Antibody mutations against a Thalassospira DUF2635 domain-containing protein

The target is a DUF2635 domain-containing protein from Thalassospira: MTNKVNVVPGKDGLKVRTENGARHIRPKGESVSLTSYYRRRIAAGDLKQVKDLPEETHEPDTPVAEEEVTLGSLLKTLDYSDQAQATEDGKPSLTYLSDILNRRVTRKEVDAALKEMEA

The starting antibody Fv, numbered sequentially along each chain: VH: EVQLVESGAEVKKPGSSVKVSCMASGGTFSNRGSSWVRQAPGQGLEWMGGIMRSSGTTNYAQKFQGRVTITADASTSTVYMELSSLRSEDTAVYYCARIYFIVSSNYLYSVLDVWGQGTTVTVSS VL: QSALTQPASLSGSPGQSITISCSGSSSDVGLFDYISWYQQHPGKAPKLIIYDVSRRPSGVSDRLSGSKSGTTASLTISGLQAEDEADYYCSSSYGNIFAVFGGGTKLTVL

The predicted pose of the binder on its target:
């Protein structure tokens, strides 16, 4: 349960229960573990996933630092049922990863990154 | 400061082909990926396809499959879109755009953050 | 037709707020997690104004804001000005090389 995401209610005043039902997600948002319950709430639009929890003052930040894709973050996005993203034997596609990262990606570094993600 | 500059306007006859170029200039922009989007007069934006420059991997919208070819020339930072078997309904402005990838909360998506000025292609007899 | 549906036109008066909707079917819910918006003035290329539902690129006015509820994304323009008169497109991309655009909304400022 180490995958945490920031969520806010999908619109002002919308009440979305936490997974255990004990309370509602705070109006300003909070960090939650990305379980199937919260995936469904995000998919339904009841919760909105955000990169940072918003403040009253919103600063646009499109420069590279916040939007930079890393091998670790990209590996977490893979759909292993998609033949463009994974090989037939269930390994991440090096061509796909290399294209998105705009650099050569080796099997060795992917294996190391996956091993770190298992911890 | 990155700019995409497209080739000039074209007038074509039905049944012919057109090849539009898109050159990146004015920055240190790496040659990631490019999309082609067209817009017929008075109509909306229509995605045609794109290319990842590093691998040459392409993807085309089903509507254009078999008629569109997108290529890249790494030495000149230029992407090309060729549309064959032109018809009058292919009259449009053709835009190239840079694909910029974003990972947000374990999902990959992209935006088109830099656009060329557009190339008008007119198909008439 | 587009998988993303927008009203064809909207109008508002200077100083008002207006909201442009972008809707899809429940079968396309994943497409709405990552909506972006483009503004296009006549004769000009589109310009990215909103990404990741609600975030603005540098240099885009804070009068423009985005939100999402269910399978509907919204672009709100507050304090309408004449320069806001343009066509607006929602868009989604999922995965590698792909994009889909809404049909577009012509905004007129009266």
């Amino acid at each position: 349960m180490t995958n945490k995401v920031n969520v806010v209610p999908g619109k002002d005043g919308l009440k979305v229960r936490t997974e255990n039902g004990a309370r509602h997600i705070r109006p300003k948002g909070e960090s939650v573990s990305l379980t199937s319950y919260y995936r469904r709430r995000i998919a339904a639009g009841d919760l909105k996933q955000v990169k940072d929890l918003p403040e009253e003052t919103h600063e646009p930040d499109t420069p590279v630092a916040e939007e930079e894709v890393t091998l670790g973050s990209l590996l977490k996005t893979l759909d292993y049922s998609d033949q463009a993203q994974a090989t037939e034997d269930g390994k991440p596609s090096l061509t796909y990863l290399s294209d998105i990262l705009n650099r050569r990606v080796t099997r060795k570094e992917v294996d190391a990154a996956l091993k770190e993600m298992e911890a | 400061e990155v700019q995409l500059v497209e080739s000039g306007a074209e007038v074509k006859k039905p049944g012919s082909s057109v090849k539009v170029s898109c050159m990146a200039s004015g920055g240190t922009f790496s040659n990631r990926g490019s999309s082609w989007v067209r817009q017929a007069p008075g109509q909306g934006l229509e995605w045609m396809g794109g290319i990842m420059r590093s691998s040459g991997t392409t993807n085309y919208a089903q509507k254009f499959q078999g008629r569109v070819t997108i290529t890249a020339d790494a030495s000149t930072s230029t992407v090309y879109m060729e549309l064959s078997s032109l018809r009058s309904e292919d009259t449009a402005v053709y835009y190239c755009a840079r694909i910029y990838f974003i990972v947000s909360s374990n999902y990959l998506y992209s935006v088109l953050d830099v656009w060329g000025q557009g190339t008008t292609v007119t198909v008439s007899s | 037709q587009s998988a993303l549906t927008q009203p064809a036109s909207l109008s508002g008066s200077p100083g008002q707020s207006i909201t442009i909707s972008c809707s899809g079917s429940s079968s396309d819910v994943g497409l709405f997690d990552y909506i972006s918006w483009y503004q296009q003035h006549p004769g000009k290329a589109p310009k990215l104004i909103i990404y990741d539902v609600s975030r603005r690129p540098s240099g885009v006015s804070d009068r423009l804001s985005g939100s999402k509820s269910g399978t509907t994304a919204s672009l709100t323009i507050s304090g309408l000005q004449a320069e806001d008169e343009a066509d607006y497109y929602c868009s989604s991309s999922y995965g590698n090389i792909f994009a889909v655009f809404g049909g577009g909304t012509k905004l007129t400022v009266l």

All structures and binding effects described here are inferred by computation rather than observed in experiments.

True or false: with heavy-chain Ser105Tyr, the antibody is predicted to bind less well than the starting design, our baseline.

Result: False; it is expected to bind about as well, and the baseline stays. The CDR-H3 serine has no steady contact, and the larger tyrosine only grazes target Pro27 and His58, probably too lightly to matter.

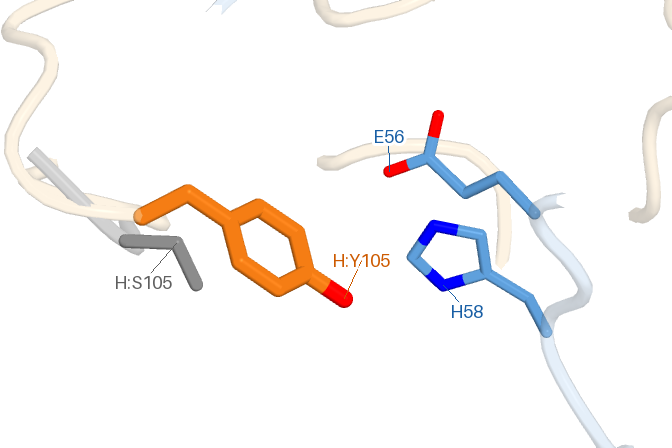
Heavy-chain Ser105Tyr, with the old side chain in gray, the new one in orange, and target Glu56 and His58 in blue. Throughout, dashed lines are the polar contacts of just the one model drawn; the text goes by what most predictions agree on, which may be fewer bonds.

Describe the predicted binding consequence of light-chain Val29Thr.

Result: None. The baseline keeps valine. These similarly sized CDR-L1 side chains both just brush target Arg23. The antibody shifts and light-chain Asn96 gains contact with target Ile100, without apparent benefit.

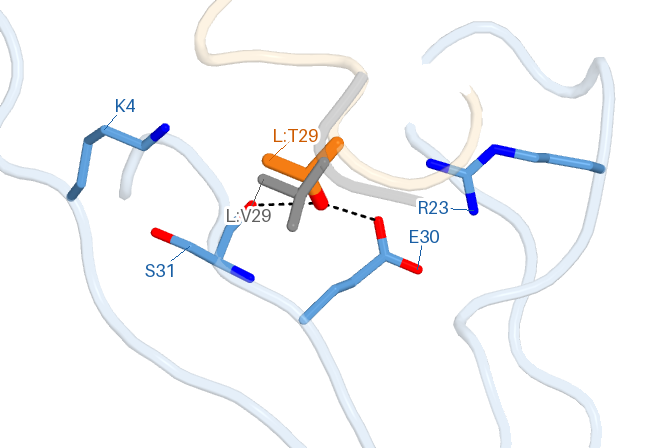
Light-chain Val29Thr with target Lys4, Arg23, Glu30 and Ser31.

Compared with the baseline, does the heavy-chain Arg32Pro mutant have improved predicted binding?

Result: Yes, predicted binding improves, and this mutant becomes the baseline. Both residues rest against target Asn102, while the pose moves and heavy-chain Ser54 loses its hydrogen bond to target Asp99. The contacts do not explain the gain, though proline may help by stiffening CDR-H1.

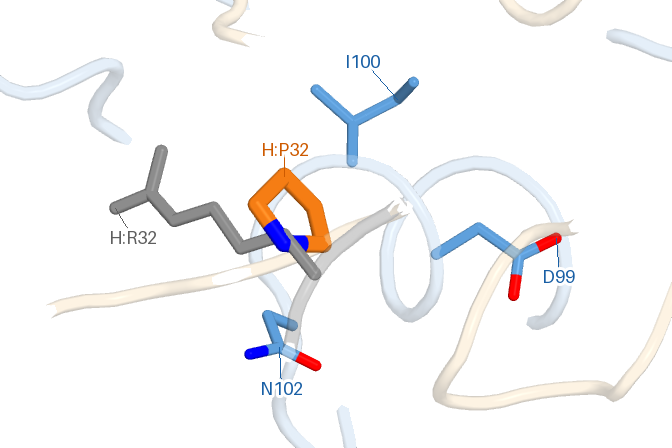
Heavy-chain Arg32Pro with target Asp99, Ile100 and Asn102.

True or false: with heavy-chain Leu108Asp, the antibody is predicted to bind less well than the baseline.

Result: True; modelled binding is far worse, so leucine stays. This CDR-H3 residue nestles against Leu74, Thr77 and Ile100 on the target's helices. The mutant cannot be placed reliably on the target, plausibly because burying a charge in this largely nonpolar patch is costly.

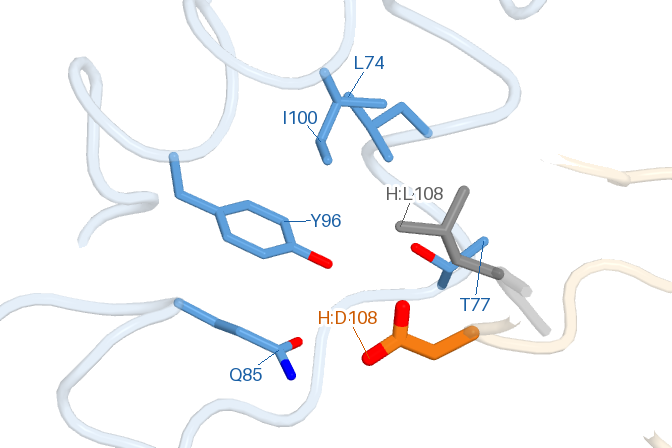
Heavy-chain Leu108Asp laid onto the baseline pose, with target Leu74, Thr77, Tyr96 and Ile100.

Describe the predicted binding consequence of light-chain Asn96Leu.

Result: None. The baseline is unchanged. Its CDR-L3 asparagine lies against target Ile100, and leucine reaches target Tyr96 as well. As the antibody moves, heavy-chain Ser54 meets target Asp99 and heavy-chain Tyr107 leaves target Lys15, so gains and losses may cancel.

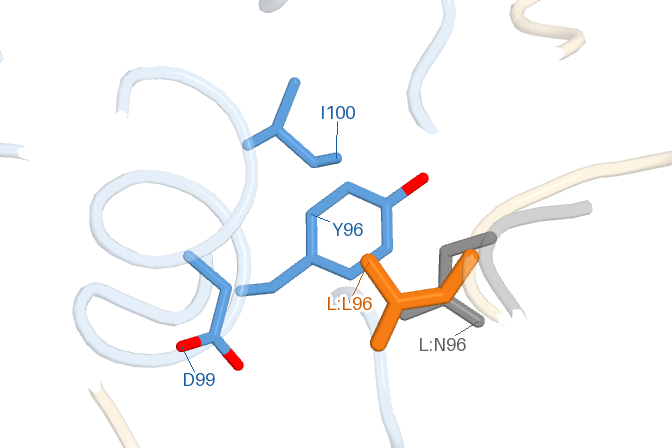
Light-chain Asn96Leu with target Tyr96, Asp99 and Ile100.

Compared with the baseline, does heavy-chain Ser30Asn + heavy-chain Ser55Arg + light-chain Arg55Gln improve predicted binding?

Result: No, predicted binding declines, and none of these mutations is kept. Heavy-chain Ser55 in CDR-H2 hydrogen bonds to target Asp99, with both backbone and side chain involved, whereas arginine leans on target Thr95 instead. Heavy-chain Asn30 turns a faint contact with target Asn102 into a hydrogen bond, and light-chain position 55 goes from skimming target Asp61 to skimming Val64.

In the altered pose, heavy-chain Ser54 meets target Asn102 and heavy-chain Thr57 hydrogen bonds to target Asp99, but heavy-chain Tyr107 loses target Lys15 and Pro27. Losing the serine's bonds to Asp99 is a plausible cause, although no mutation is isolated here.

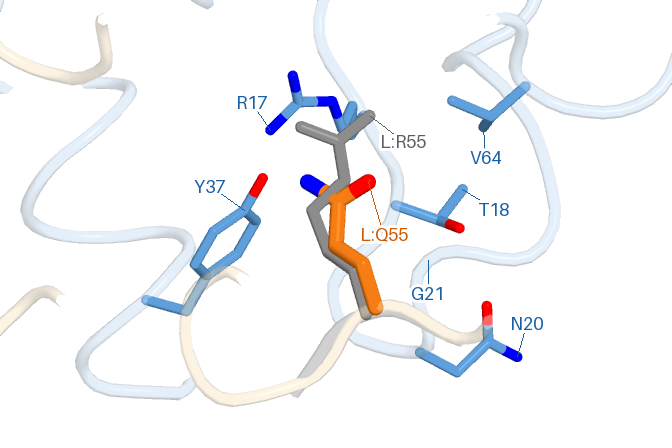
Light-chain Arg55Gln with target Arg17, Asn20, Tyr37 and Val64.

True or false: with heavy-chain Ser55Asn + Phe101Trp + Ser105Pro, the antibody is predicted to bind less well than the baseline.

Result: True; computed binding falls sharply, and the baseline stands. Beforehand, Ser55 hydrogen bonds to target Asp99, Phe101 sits against target Ile100, and Ser105 grazes target Pro27. The mutant has no dependable docked arrangement. Disrupted hydrogen bonds, an oversized ring or a proline-constrained CDR-H3 could each contribute.

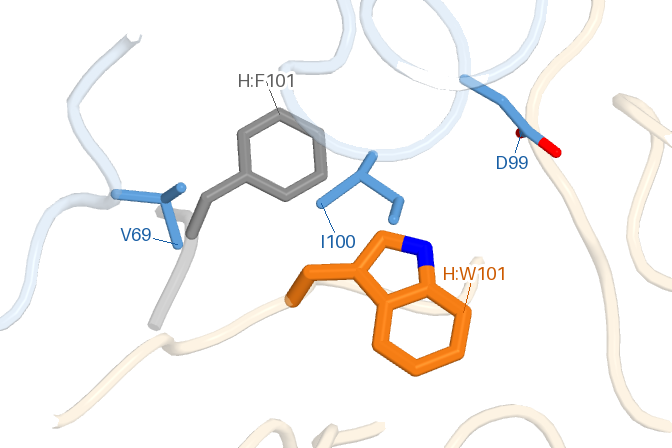
Heavy-chain Phe101Trp with target Val69, Asp99 and Ile100.

Describe the predicted binding consequence of heavy-chain Ser30Arg.

Result: None. Serine stays in the baseline, where it lightly touches target Asn102. In a shifted pose, arginine also brushes target Glu68 and Val69, but forms no salt bridge with the glutamate, which may be why its charge adds little.

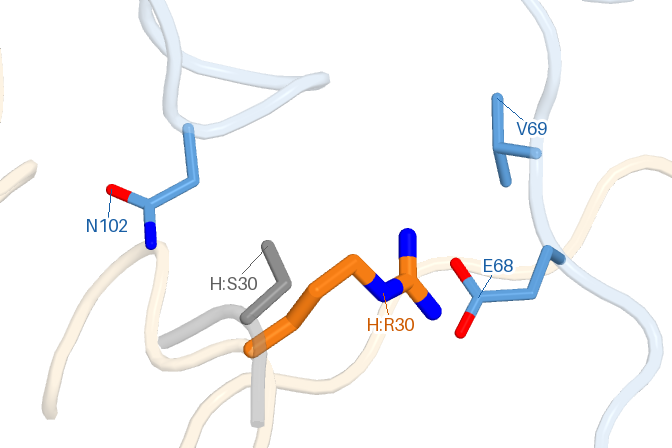
Heavy-chain Ser30Arg with target Glu68, Val69 and Asn102.

Compared with the baseline, does the light-chain Asn96Tyr mutant have improved predicted binding?

Result: Yes, modelled binding improves, and the mutation joins heavy-chain Arg32Pro in the baseline. Where asparagine meets only target Ile100, tyrosine spreads across target Tyr96, Asp99 and Ile100 and hydrogen bonds to Asp99. Since leucine brings no gain here, the broad ring and its hydroxyl probably offer more than nonpolar bulk alone. The gain comes despite a shift that separates heavy-chain Asn106 from target Lys76, and heavy-chain Tyr107 from target Lys15 and Pro27.

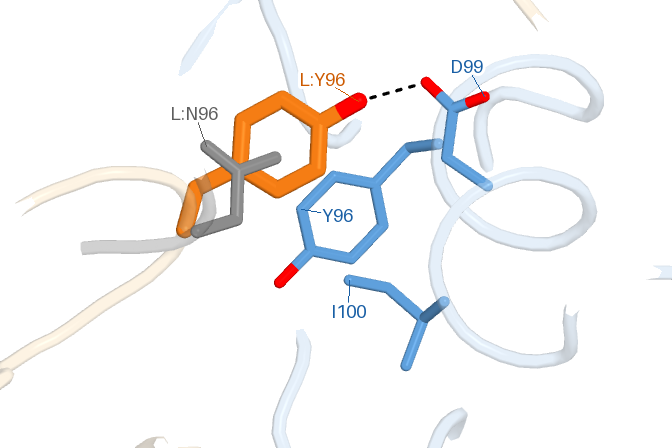
Light-chain Asn96Tyr with target Tyr96, Asp99 and Ile100.

True or false: with heavy-chain Met52Lys, the antibody is predicted to bind less well than the baseline.

Result: True; it is expected to bind far less well, so methionine stays. The pose changes, but both CDR-H2 residues lie against target Asp99, leaving the drop unexplained by contacts. Lysine gains no salt bridge and may pay to shed water from its charge.

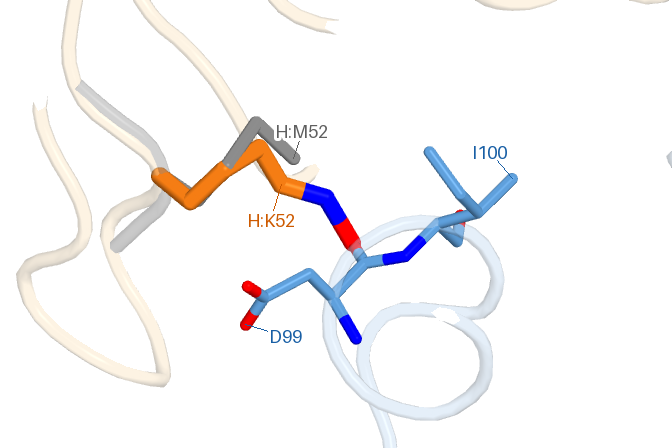
Heavy-chain Met52Lys with target Asp99 and Ile100.

Describe the predicted binding consequence of heavy-chain Phe101Tyr.

Result: None. The baseline retains phenylalanine. Either ring rests on target Ile100 despite a change in pose, and the added hydroxyl seems tolerated without finding a partner on the target.

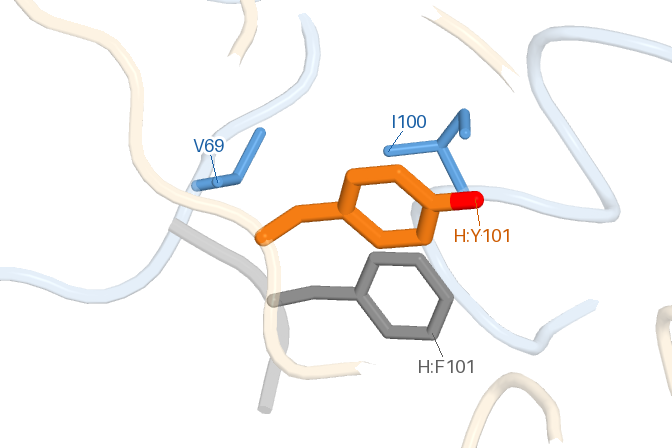
Heavy-chain Phe101Tyr with target Val69 and Ile100.

Compared with the baseline, does heavy-chain Ser30Thr + heavy-chain Ser105Asp + light-chain Arg55Tyr improve predicted binding?

Result: No, predicted binding is on a par, and the baseline holds. Heavy-chain Ser30 now hydrogen bonds to target Asn102, a contact threonine loses. Heavy-chain Asp105 grazes target Pro27, where serine has no steady partner. Light-chain Tyr55 settles against target Val64, replacing arginine's faint touch on Ala65, and a shift returns heavy-chain Asn106 to target Lys76. The added packing may offset the lost bond.

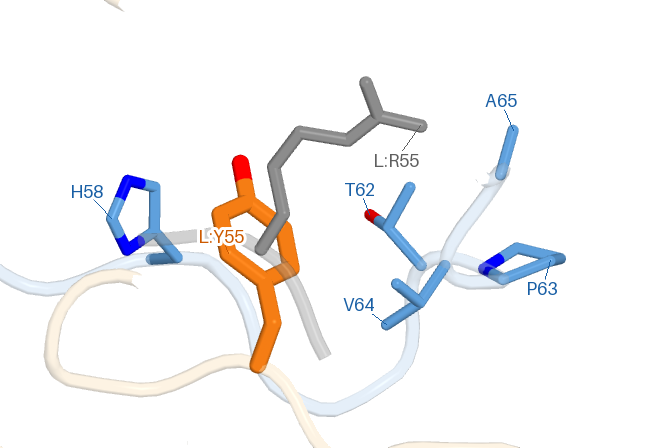
Light-chain Arg55Tyr with target His58, Pro63, Val64 and Ala65.

True or false: with light-chain Arg55Lys, the antibody is predicted to bind less well than the baseline.

Result: False; computed binding is about the same, and the baseline stays. The CDR-L2 position keeps its positive charge and, as the pose moves, merely trades a glancing contact with target Ala65 for one with His58.

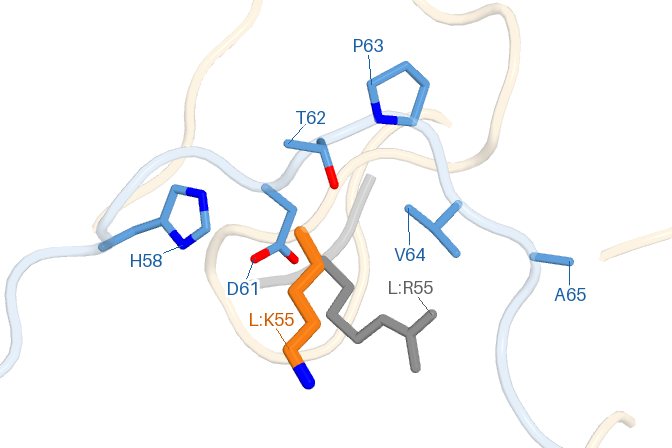
Light-chain Arg55Lys with target His58, Asp61, Val64 and Ala65.

Describe the predicted binding consequence of heavy-chain Ser54Ile + heavy-chain Tyr100Arg + light-chain Arg55Lys.

Result: Improvement. All three mutations enter the baseline. Heavy-chain Ser54 hardly reaches target Asp99, whereas isoleucine fits against target Ser98, Asn102 and Arg103. Heavy-chain position 100 exchanges a hydrogen bond to the backbone of target Ala65 for a salt bridge with Glu66, in an acidic loop. Light-chain position 55 moves from brushing target Ala65 to resting on Val64.

The pose also shifts, restoring contact between heavy-chain Tyr107 and target Pro27 and giving light-chain Ser27 a backbone hydrogen bond to target Arg23. Since light-chain Arg55Lys alone is neutral, the gain probably needs one or both heavy-chain mutations, but their shares cannot be separated.

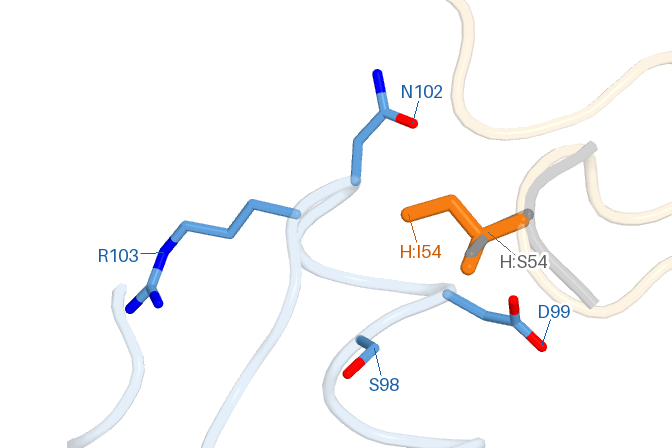
Heavy-chain Ser54Ile with target Ser98, Asp99, Asn102 and Arg103.

The best design overall carries heavy-chain Arg32Pro + Ser54Ile + Tyr100Arg and light-chain Arg55Lys + Asn96Tyr. It is predicted to bind far better than the starting design, with a confidently modelled interface.

Its sequence is: VH: EVQLVESGAEVKKPGSSVKVSCMASGGTFSNPGSSWVRQAPGQGLEWMGGIMRISGTTNYAQKFQGRVTITADASTSTVYMELSSLRSEDTAVYYCARIRFIVSSNYLYSVLDVWGQGTTVTVSS VL: QSALTQPASLSGSPGQSITISCSGSSSDVGLFDYISWYQQHPGKAPKLIIYDVSKRPSGVSDRLSGSKSGTTASLTISGLQAEDEADYYCSSSYGYIFAVFGGGTKLTVL

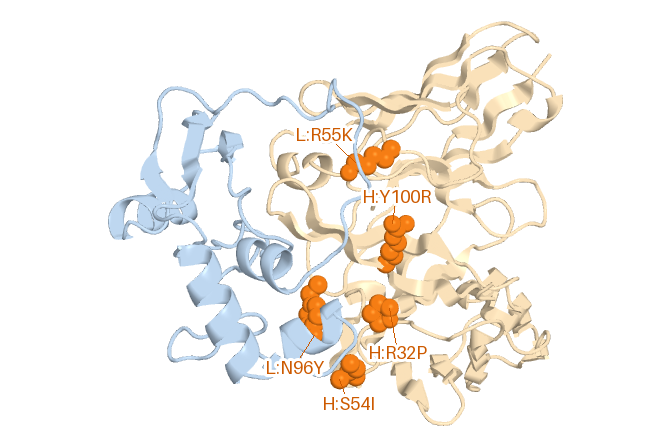
The whole final complex, with the target in pale blue, the antibody in pale orange and the side chains that differ from the start as orange spheres.

The predictions favor nonpolar cover over the target's helices: heavy-chain Leu108 on target Leu74, Thr77 and Ile100, heavy-chain Val103 on target Val69, Ser73 and Thr77, and phenylalanine or tyrosine at heavy-chain 101 on target Ile100. Around target Asp99, they favor a small hydrogen-bonding serine at heavy-chain 55, uncharged methionine at heavy-chain 52 and tyrosine at light-chain 96. Beside target Asn102, they prefer proline to arginine at heavy-chain 32.

They also favor, as a set, nonpolar heavy-chain Ile54, positive heavy-chain Arg100 facing target Glu66, and light-chain Lys55. Further modelled salt bridges, untested by mutation, join light-chain Asp33 to target Arg26 and light-chain Lys68 to target Glu56, though that lysine also lies near the like charge of Arg26.

The predictions argue against aspartate at heavy-chain 108 and lysine at heavy-chain 52. Replacing heavy-chain Ser55, or introducing heavy-chain Trp101 or Pro105, is suspect on the evidence of combined mutations only. Swaps that merely graze the target bring no predicted gain.